Target, a GrpB family protein: MKNKRKVEVIDYQSDWKKKFEDEAEILREILKDIIVDIHHIGSTAIPNIKAKPIIDILIEVKEIDKVDQFNDKLIQQGYIPLGENGIPNRRFFIKGDDINRTHHVHIFQTGNPEIARHIRFRDYLINHPDEAKAYSDLKDELAKKYPYNIEEYIKGKDHFIKEIDQKATKER

Starting minibinder: MIKVKMSMNGDPESIITFPHDGKEYTFYVEADYVEDFAEHADEYLDDLGLSPEVVEEVRQELKKVLARGKQ

Predicted starting complex, target first:
């Protein structure tokens, strides 16, 4: 039996920005000696589109290897450090549990292309509301069609996401 | 040896890829479901015409990828 969790896509919530800002303040203080910048990324960073209610946070740091010394402080704030979790040169953290996941934190070193890629994806959709609406409608349709199959939900979006990645790269 | 890689898309979701017999296979997961994929790879890969030996090799290589960098 594949994934039992329901794919939950909800209307844009105006408090997602505040949830990001509150958490970013905490993370900035913990990582102050190494942080370069911190960004709200992913679908919750794009106004007026439906999304899973998980705040994705991208942090740029000077040296990725120095993040590990802050794991104890991050644990004290409720984070679970997962190391690279399969993505080379990332530090990945989750806040919440398997049922009530609230935040994902992705940390990369300055110059890692993932930083610019995720910022461009977000900014492209912010600046192209018609395509953002198309993405929102696609997610809503897929969540209704595949309420218990996260792979088919994600697979159904991937072509759209790749096109946006490509368009965002060309626009910059 | 089958090289299993993980990557991300732009709305950050995890993607598992591996090459086999001149094809590249791609699977889409959330971070919290990656362990489920590794544990039940035979269920996720069952309709691709891959032998049980290939499926097991992919599973073992994914476990190595996930174990790397853990602390």
């Amino acid at each position: 039996m594949k994934n039992k969790r329901k794919v939950e896509v909800i209307d844009y919530q105006s408090d997602w920005k505040k949830k990001f800002e509150d958490e970013a303040e905490i993370l900035r203080e913990i990582l102050k000696d190494i942080i370069v910048d911190i960004h709200h990324i992913g679908s919750t960073a794009i106004p007026n589109i439906k999304a899973k209610p998980i705040i994705d946070i991208l942090i740029e740091v000077k040296e990725i290897d120095k993040v590990d010394q802050f794991n104890d402080k991050l644990i004290q704030q409720g984070y679970i450090p997962l190391g690279e979790n399969g993505i080379p040169n990332r530090r990945f953290f989750i806040k919440g549990d398997d049922i009530n996941r609230t935040h994902h934190v992705h940390i990369f070193q300055t110059g890692n292309p993932e930083i610019a890629r995720h910022i461009r994806f977000r900014d492209y959709l912010i600046n192209h509301p018609d395509e953002a609406k198309a993405y929102s409608d696609l997610k809503d349709e897929l969540a209704k069609k595949y309420p218990y199959n996260i792979e088919e939900y994600i697979k159904g979006k991937d072509h759209f996401i790749k096109e946006i990645d490509q368009k965002a790269t060309k626009e910059r | 040896m089958i090289k299993v890689k993980m990557s991300m898309n732009g709305d950050p979701e995890s993607i598992i890829t591996f090459p086999h017999d001149g094809k590249e296979y791609t699977f889409y997961v959330e971070a919290d479901y990656v362990e489920d994929f590794a544990e039940h790879a035979d269920e996720y890969l069952d309709d691709l015409g891959l032998s049980p030996e290939v499926v097991e090799e992919v599973r073992q290589e994914l476990k190595k990828v996930l174990a790397r960098g853990k602390q």

All structures and binding changes described here were predicted by a computational model, and none was measured.

## Mutant 1: Asp11Phe

Per the model, binding after the binder mutation Asp11Phe stayed level with the starting design, which remained the current lead. In its loop, Asp11 had hydrogen-bonded to target Ser43 and Tyr135 and formed a salt bridge with Lys157. Phenylalanine lay against target Ile41 and His118 instead, so nonpolar contact may have offset the lost polar bonds.

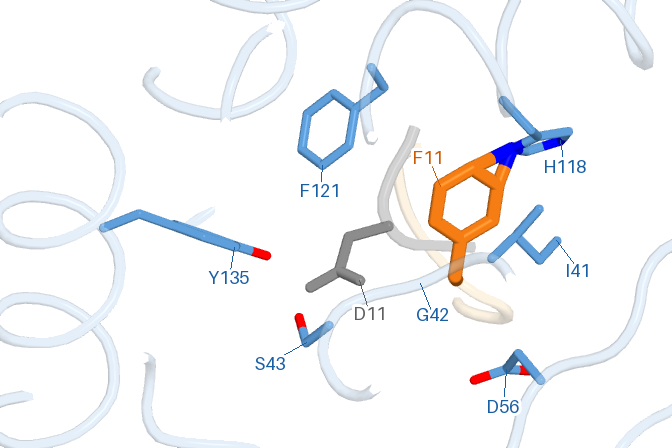
Asp11Phe, with the old side chain in gray, the new one in orange and target residues, including Ile41, Ser43, His118 and Tyr135, in blue. The close-ups each come from a single predicted structure, whose polar contacts are dashed; the discussion ignores those that don't recur across predictions.

## Mutant 2: Tyr28Glu

With Tyr28Glu, recognition of the target was predicted to continue unaltered. The tyrosine, on the binder's third strand, had rested on target Ile154 and Lys155 and hydrogen-bonded to Asp158. Glutamate kept only the Ile154 contact, though a new salt bridge from binder Glu30 to target Arg5 may have compensated.

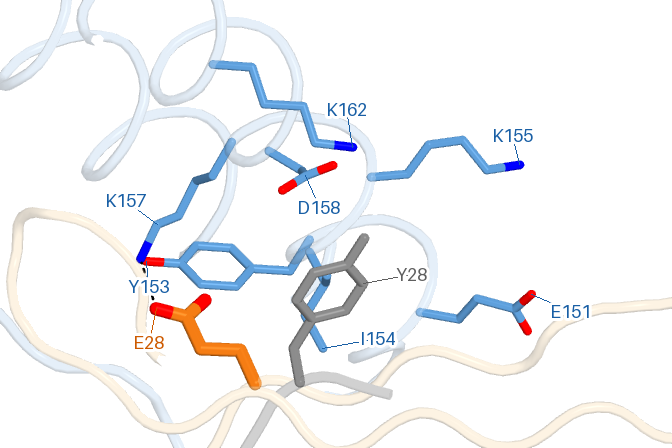
Tyr28Glu beside target Ile154, Lys155 and Asp158.

## Mutant 3: Ser7Trp + Ile15Tyr + Tyr28Glu

Ser7Trp + Ile15Tyr + Tyr28Glu was expected to leave binding as it was. On the binder's first strand, Trp7 only grazed the target, as serine had. Tyr15, on the second strand, exchanged a faint contact with target Asp158 for a fuller one with Ile154, which binder Glu28 also touched.

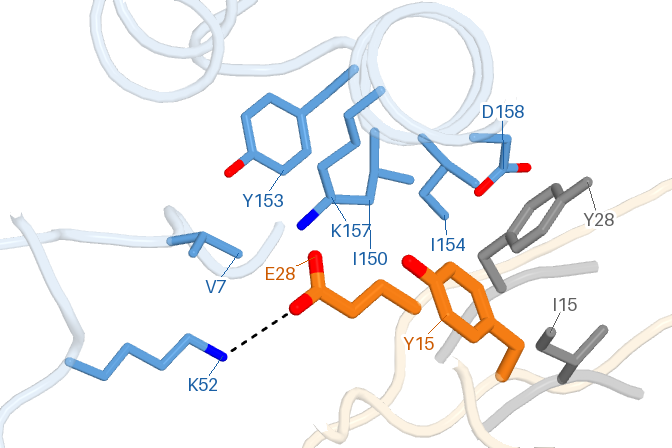
Tyr28Glu and Ile15Tyr near target Ile154, Lys157 and Asp158.

## Mutant 4: Asn9Gln + Glu30Tyr + Asp32Trp

Once the binder acquired Asn9Gln + Glu30Tyr + Asp32Trp, the modelled complex was far less stable than the current lead's. The mutant could not be placed reliably, so its contacts were unknown. Binder Asn9 had touched target His118 and Ile161, while binder Glu30 and Asp32 had paired with target Lys52 and Arg5. Replacing those loop acids with bulky rings may have spoiled the charge match, but no mutation was isolated.

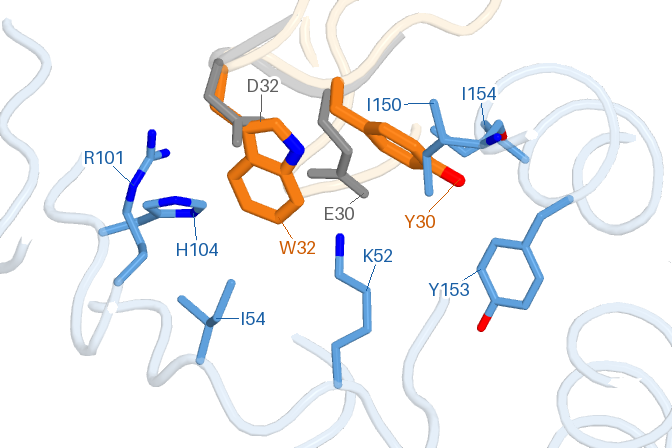
Asp32Trp and Glu30Tyr laid onto the earlier design's pose, near target Lys52, Arg101 and Ile150.

## Mutant 5: Asp11Thr

Computed binding after Asp11Thr moved neither up nor down. Threonine gave up the bonds to target Ser43, Tyr135 and Lys157 and sat against Phe121 and Ile161. As with phenylalanine, the charge at this binder position appeared dispensable.

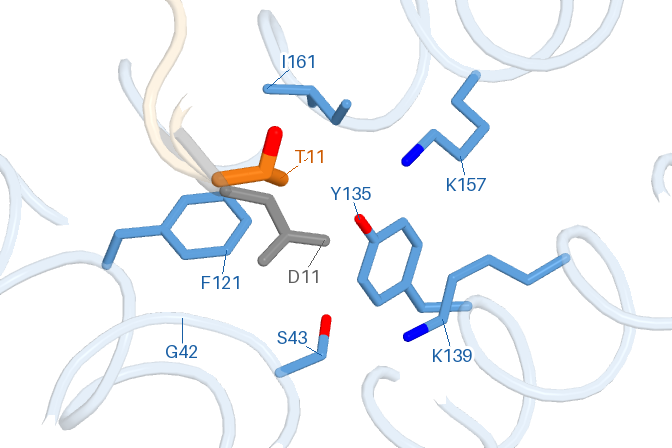
Asp11Thr among target Ser43, Phe121, Tyr135 and Ile161.

## Mutant 6: Asp11Tyr + Asp32Tyr + Val65Ser

With Asp11Tyr + Asp32Tyr + Val65Ser, predicted recognition deteriorated. Binder Tyr11 left the aspartate's partners for target Ile41, Gly42, Asp56 and His118, while binder Pro12 lost its hold on Ile41 and His118. Binder Tyr32 gave up the salt bridge to target Arg5, and Ser65, in the binder's third helix, scarcely reached target Gly86. Any of these changes could have contributed.

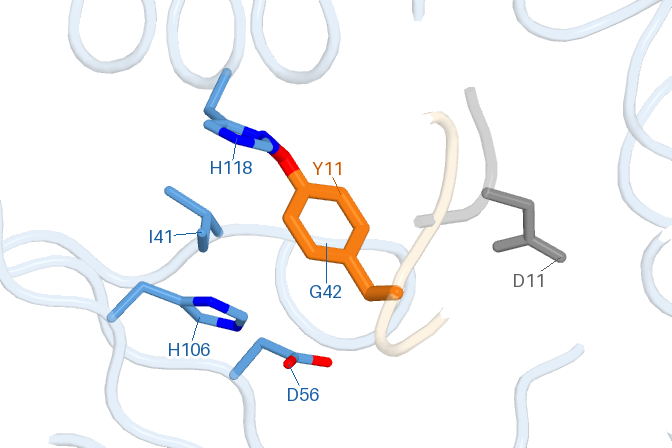
Asp11Tyr, with the old binder laid onto the new pose, near target Ile41, Asp56 and His118.

## Mutant 7: Glu13Asn

Glu13Asn was expected to weaken binding. The binder's loop glutamate had lain along target Ile154 and paired with Lys157. The shorter, neutral asparagine touched target Ile161 instead, the pose shifted, and binder Asp11 also lost its salt bridge to Lys157. Position 13 seemed to help seat the loop against this target helix.

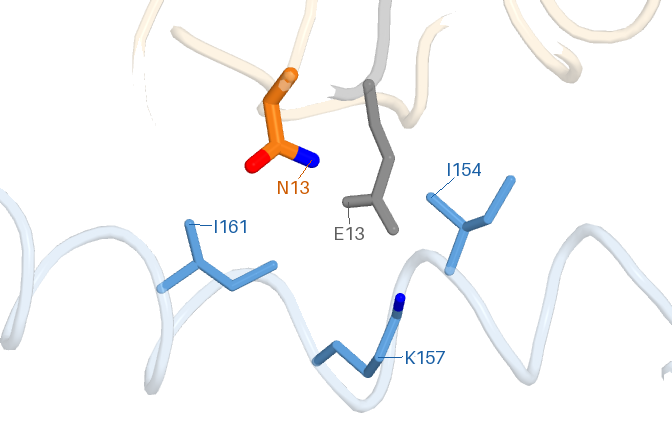
Glu13Asn beside target Ile154, Lys157 and Ile161.

## Mutant 8: Asp11Trp

When the binder took on Asp11Trp, the predicted complex became less stable. Tryptophan traded the aspartate's polar network for contact with target Gly42 alone, and binder Pro12 came away from target Ile41 and His118. Since phenylalanine and threonine had been tolerated, the larger ring was a likelier cause than the missing charge.

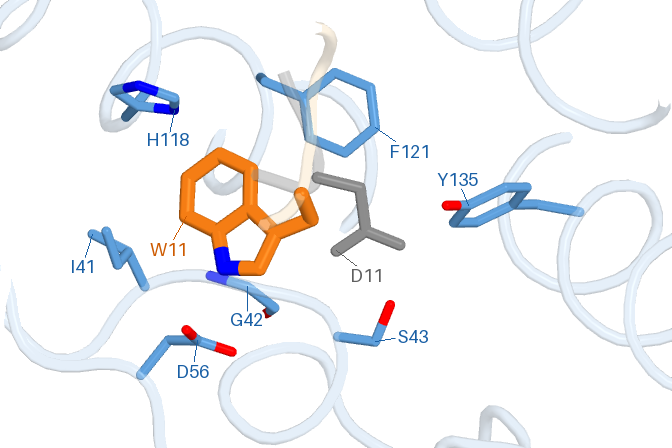
Asp11Trp near target Ile41, Gly42 and His118.

## Mutant 9: Glu13Leu

In the model, binding after Glu13Leu stayed level with the current lead. Leucine lost the salt bridge to target Lys157 but, unlike asparagine, remained against Ile154. This suggested that covering the nonpolar isoleucine mattered more than carrying a charge.

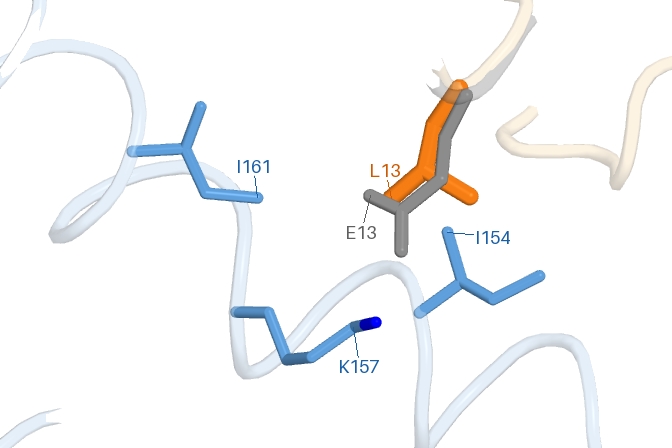
Glu13Leu beside target Ile154, Lys157 and Ile161.

## Mutant 10: Glu43Tyr

With Glu43Tyr, recognition of the target was predicted to worsen. The glutamate, in the binder's second helix, had hydrogen-bonded to the backbone of target Met1, whereas tyrosine met target Glu151 and Lys155. Binder Asp11, Pro12 and Glu13 lost contacts with target Lys157, His118 and Ile154, respectively, so the new arrangement apparently came at that loop's expense.

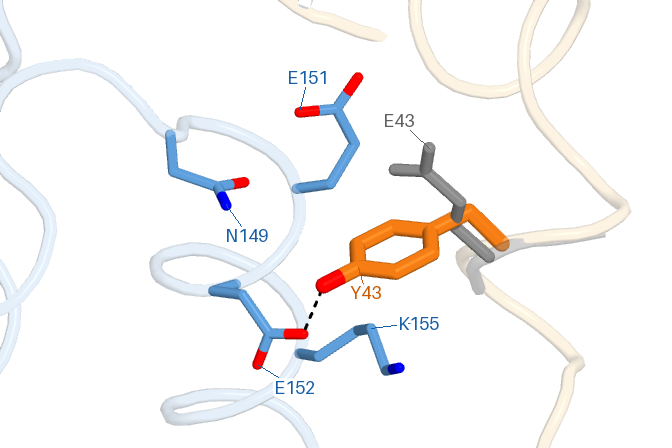
Glu43Tyr, with the old binder laid onto the new pose, near target Glu151 and Lys155.

## Mutant 11: Met8Arg

Met8Arg was expected to make little difference to binding. On the binder's first strand, arginine preserved methionine's contacts with target Ile87, Arg117 and His118. It added a salt bridge to target Glu114 and a hydrogen bond to His118, but came close to the positive Arg90. Attraction and repulsion may have cancelled.

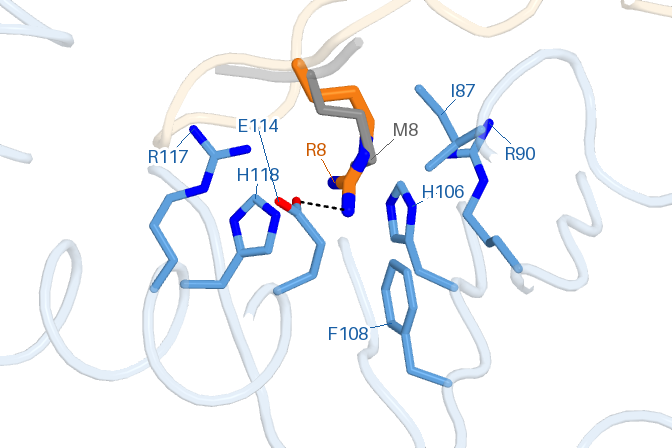
Met8Arg among target Ile87, Arg90, Glu114 and His118.

## Mutant 12: Asp11Trp + Ala31His + Tyr33Leu

Once the binder carried Asp11Trp + Ala31His + Tyr33Leu, the computed complex was far less stable. Binder Trp11 lay against target Ser43, Phe121 and Tyr135 without the aspartate's hydrogen bonds. In another binder loop, His31 added contacts with target Asn85 and His104, and Leu33 exchanged target Ile150 for Asn3. Asp11Trp had been unfavorable alone, but the contacts did not explain the larger drop.

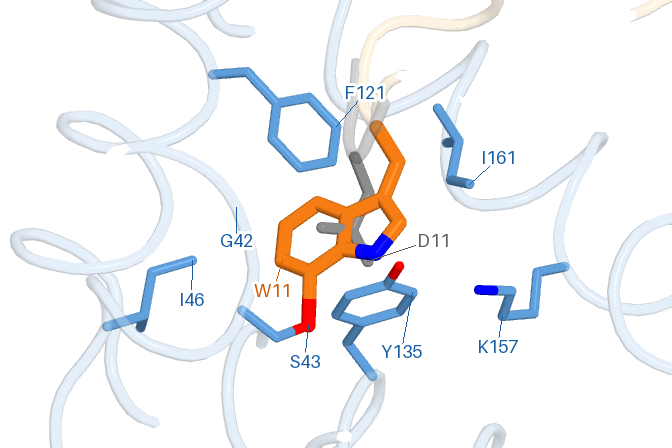
Asp11Trp among target Ser43, Phe121, Tyr135 and Ile161.

## Mutant 13: Met6Ile + Asp11Gln + Tyr28Met

Per the model, binding after Met6Ile + Asp11Gln + Tyr28Met neither rose nor fell. Binder Ile6 reached target Ile87 as well as Gly86, and binder Gln11 retained a hydrogen bond to target Tyr135. Binder Met28 still covered target Ile154 and Asp158, though without tyrosine's hydrogen bond. Each replacement seemed to preserve part of the old role.

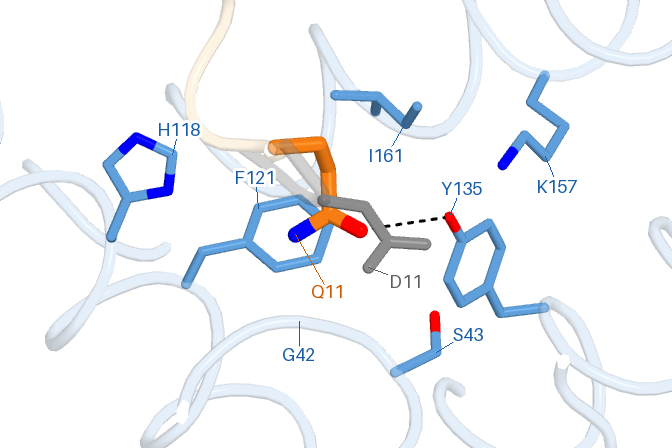
Asp11Gln near target Phe121, Tyr135 and Ile161.

## Mutant 14: Ser7Trp

With Ser7Trp alone, predicted recognition improved, and this mutant became the current lead. Like serine, tryptophan only brushed target Ile87. Elsewhere, binder Gly10 and Ala31 gained backbone hydrogen bonds to target His118 and Asn85, and binder Glu30 paired with target Arg5. Those bonds had also appeared in mutant 3, which carried Trp7 with no net benefit, so the contacts left the gain unexplained.

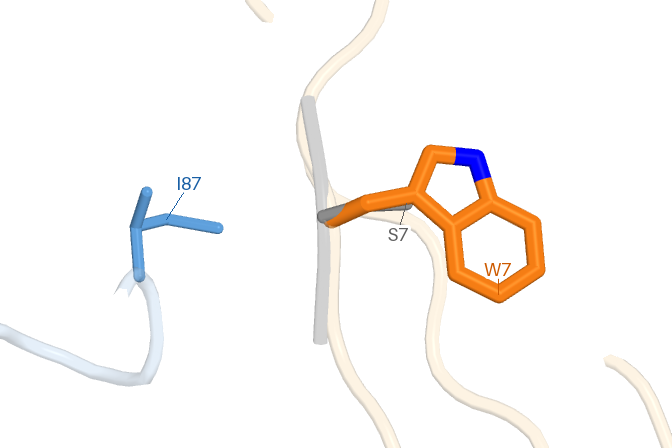
Ser7Trp beside target Ile87.

## Mutant 15: Asn9Tyr

Asn9Tyr, added to the Trp7 lead, was expected to weaken binding. Tyrosine kept the loop's contact with target Ile161, reached Lys162 and hydrogen-bonded to Asp158. However, binder Pro12 lost target His118, hinting that making room for the ring disturbed the rest of the loop.

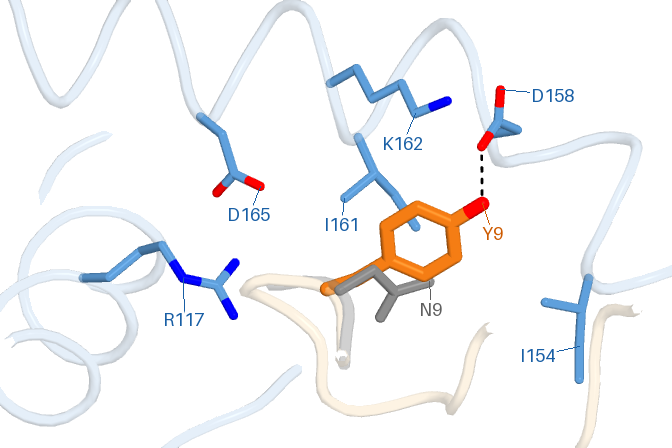
Asn9Tyr near target Asp158, Ile161 and Lys162.

## Mutant 16: Met6Ser + Asp11His + Tyr28Arg

When the current lead acquired Met6Ser + Asp11His + Tyr28Arg, the modelled complex became far less stable. The small binder Ser6 lost target Gly86, and binder His11 lost the bonds to target Ser43, Tyr135 and Lys157. Binder Arg28 paired with target Asp158 but sat near the like-charged Lys162. Lost contact and repulsion may have added up, though their shares could not be separated.

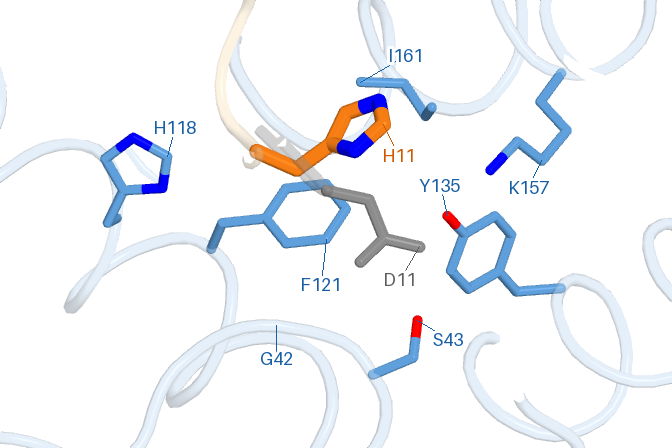
Asp11His among target Ser43, Phe121, Tyr135 and Ile161.

## Mutant 17: Met6Val + Phe27Lys + Val65Leu

Computed binding after Met6Val + Phe27Lys + Val65Leu moved upward, and all three mutations joined Trp7 in the current lead. On the binder's third strand, Phe27 had hardly met target Glu151, whereas lysine formed a salt bridge with it. Binder Val6 added nonpolar contact with target Ile87, while binder Leu65 only skimmed target Gly86. The charge pair and the Ile87 contact were plausible contributors, but no mutation was tested alone.

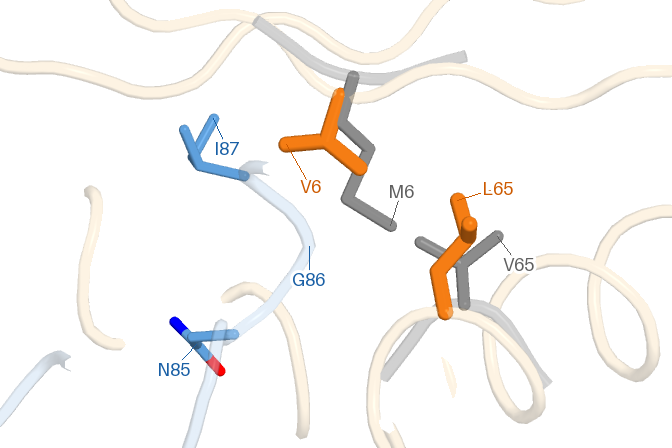
Met6Val and Val65Leu beside target Asn85, Gly86 and Ile87.

## Mutant 18: Tyr33Asp

With Tyr33Asp, recognition was predicted to continue unchanged, and the mutation was not carried forward. The loop tyrosine had touched target Asn3 and hydrogen-bonded to Arg5. Aspartate touched target Lys2 and formed a salt bridge with Arg5, but binder Glu30 lost its own bridge to that arginine. One acid seemed to have replaced another.

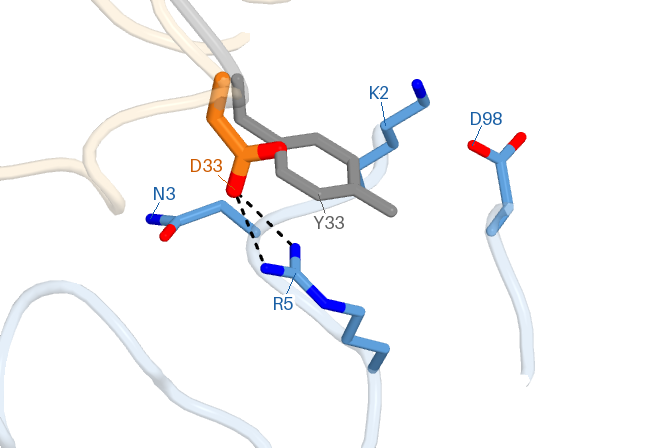
Tyr33Asp near target Lys2, Asn3 and Arg5.

## The final design and what the predictions favored

The best design was mutant 17, carrying Met6Val + Ser7Trp + Phe27Lys + Val65Leu. It had a confidently modelled interface and was predicted to bind far better than the start.

Final sequence: MIKVKVWMNGDPESIITFPHDGKEYTKYVEADYVEDFAEHADEYLDDLGLSPEVVEEVRQELKKLLARGKQ

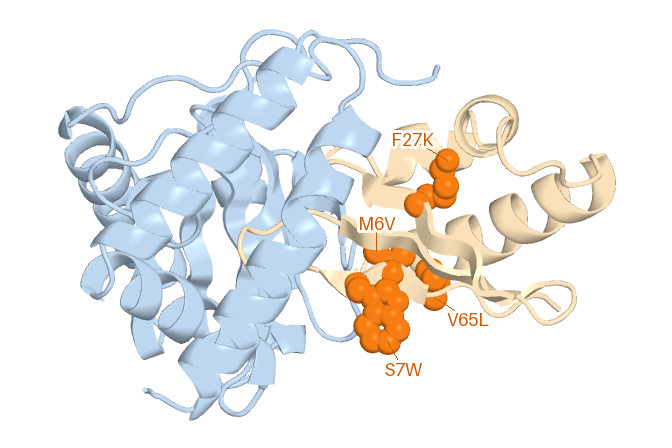
The whole final complex, with the target in pale blue, the binder in pale orange and side chains that differ from the start as orange spheres.

The predictions favored a binder whose first strand laid nonpolar side chains, Val6 and Met8, against the target surface around Ile87. Trp7 between them was the only mutation that helped alone, for unclear reasons. In the following binder loop, Pro12 rested on target His118, a contact missing from several weaker mutants. Binder position 13 did best with a side chain that reached target Ile154, either glutamate or leucine. Binder Asp11 made a rich polar network, yet threonine or phenylalanine could replace it.

On the third strand, the favored binder set a positive Lys27 against target Glu151 and kept position 28, where tyrosine was replaceable, on target Ile154. The binder's acidic Glu30 and Asp32 matched the basic patch of target Arg5, Lys52 and Arg101, while a further acid at binder position 33 added nothing.

In the binder, the predictions disfavored tyrosine at 9 or 43, tryptophan at 11 and asparagine at 13. Less certainly, because they came only in combinations, they also argued against aromatic replacements for the acids at 30 and 32, and against serine at 6 together with histidine at 11 and arginine at 28.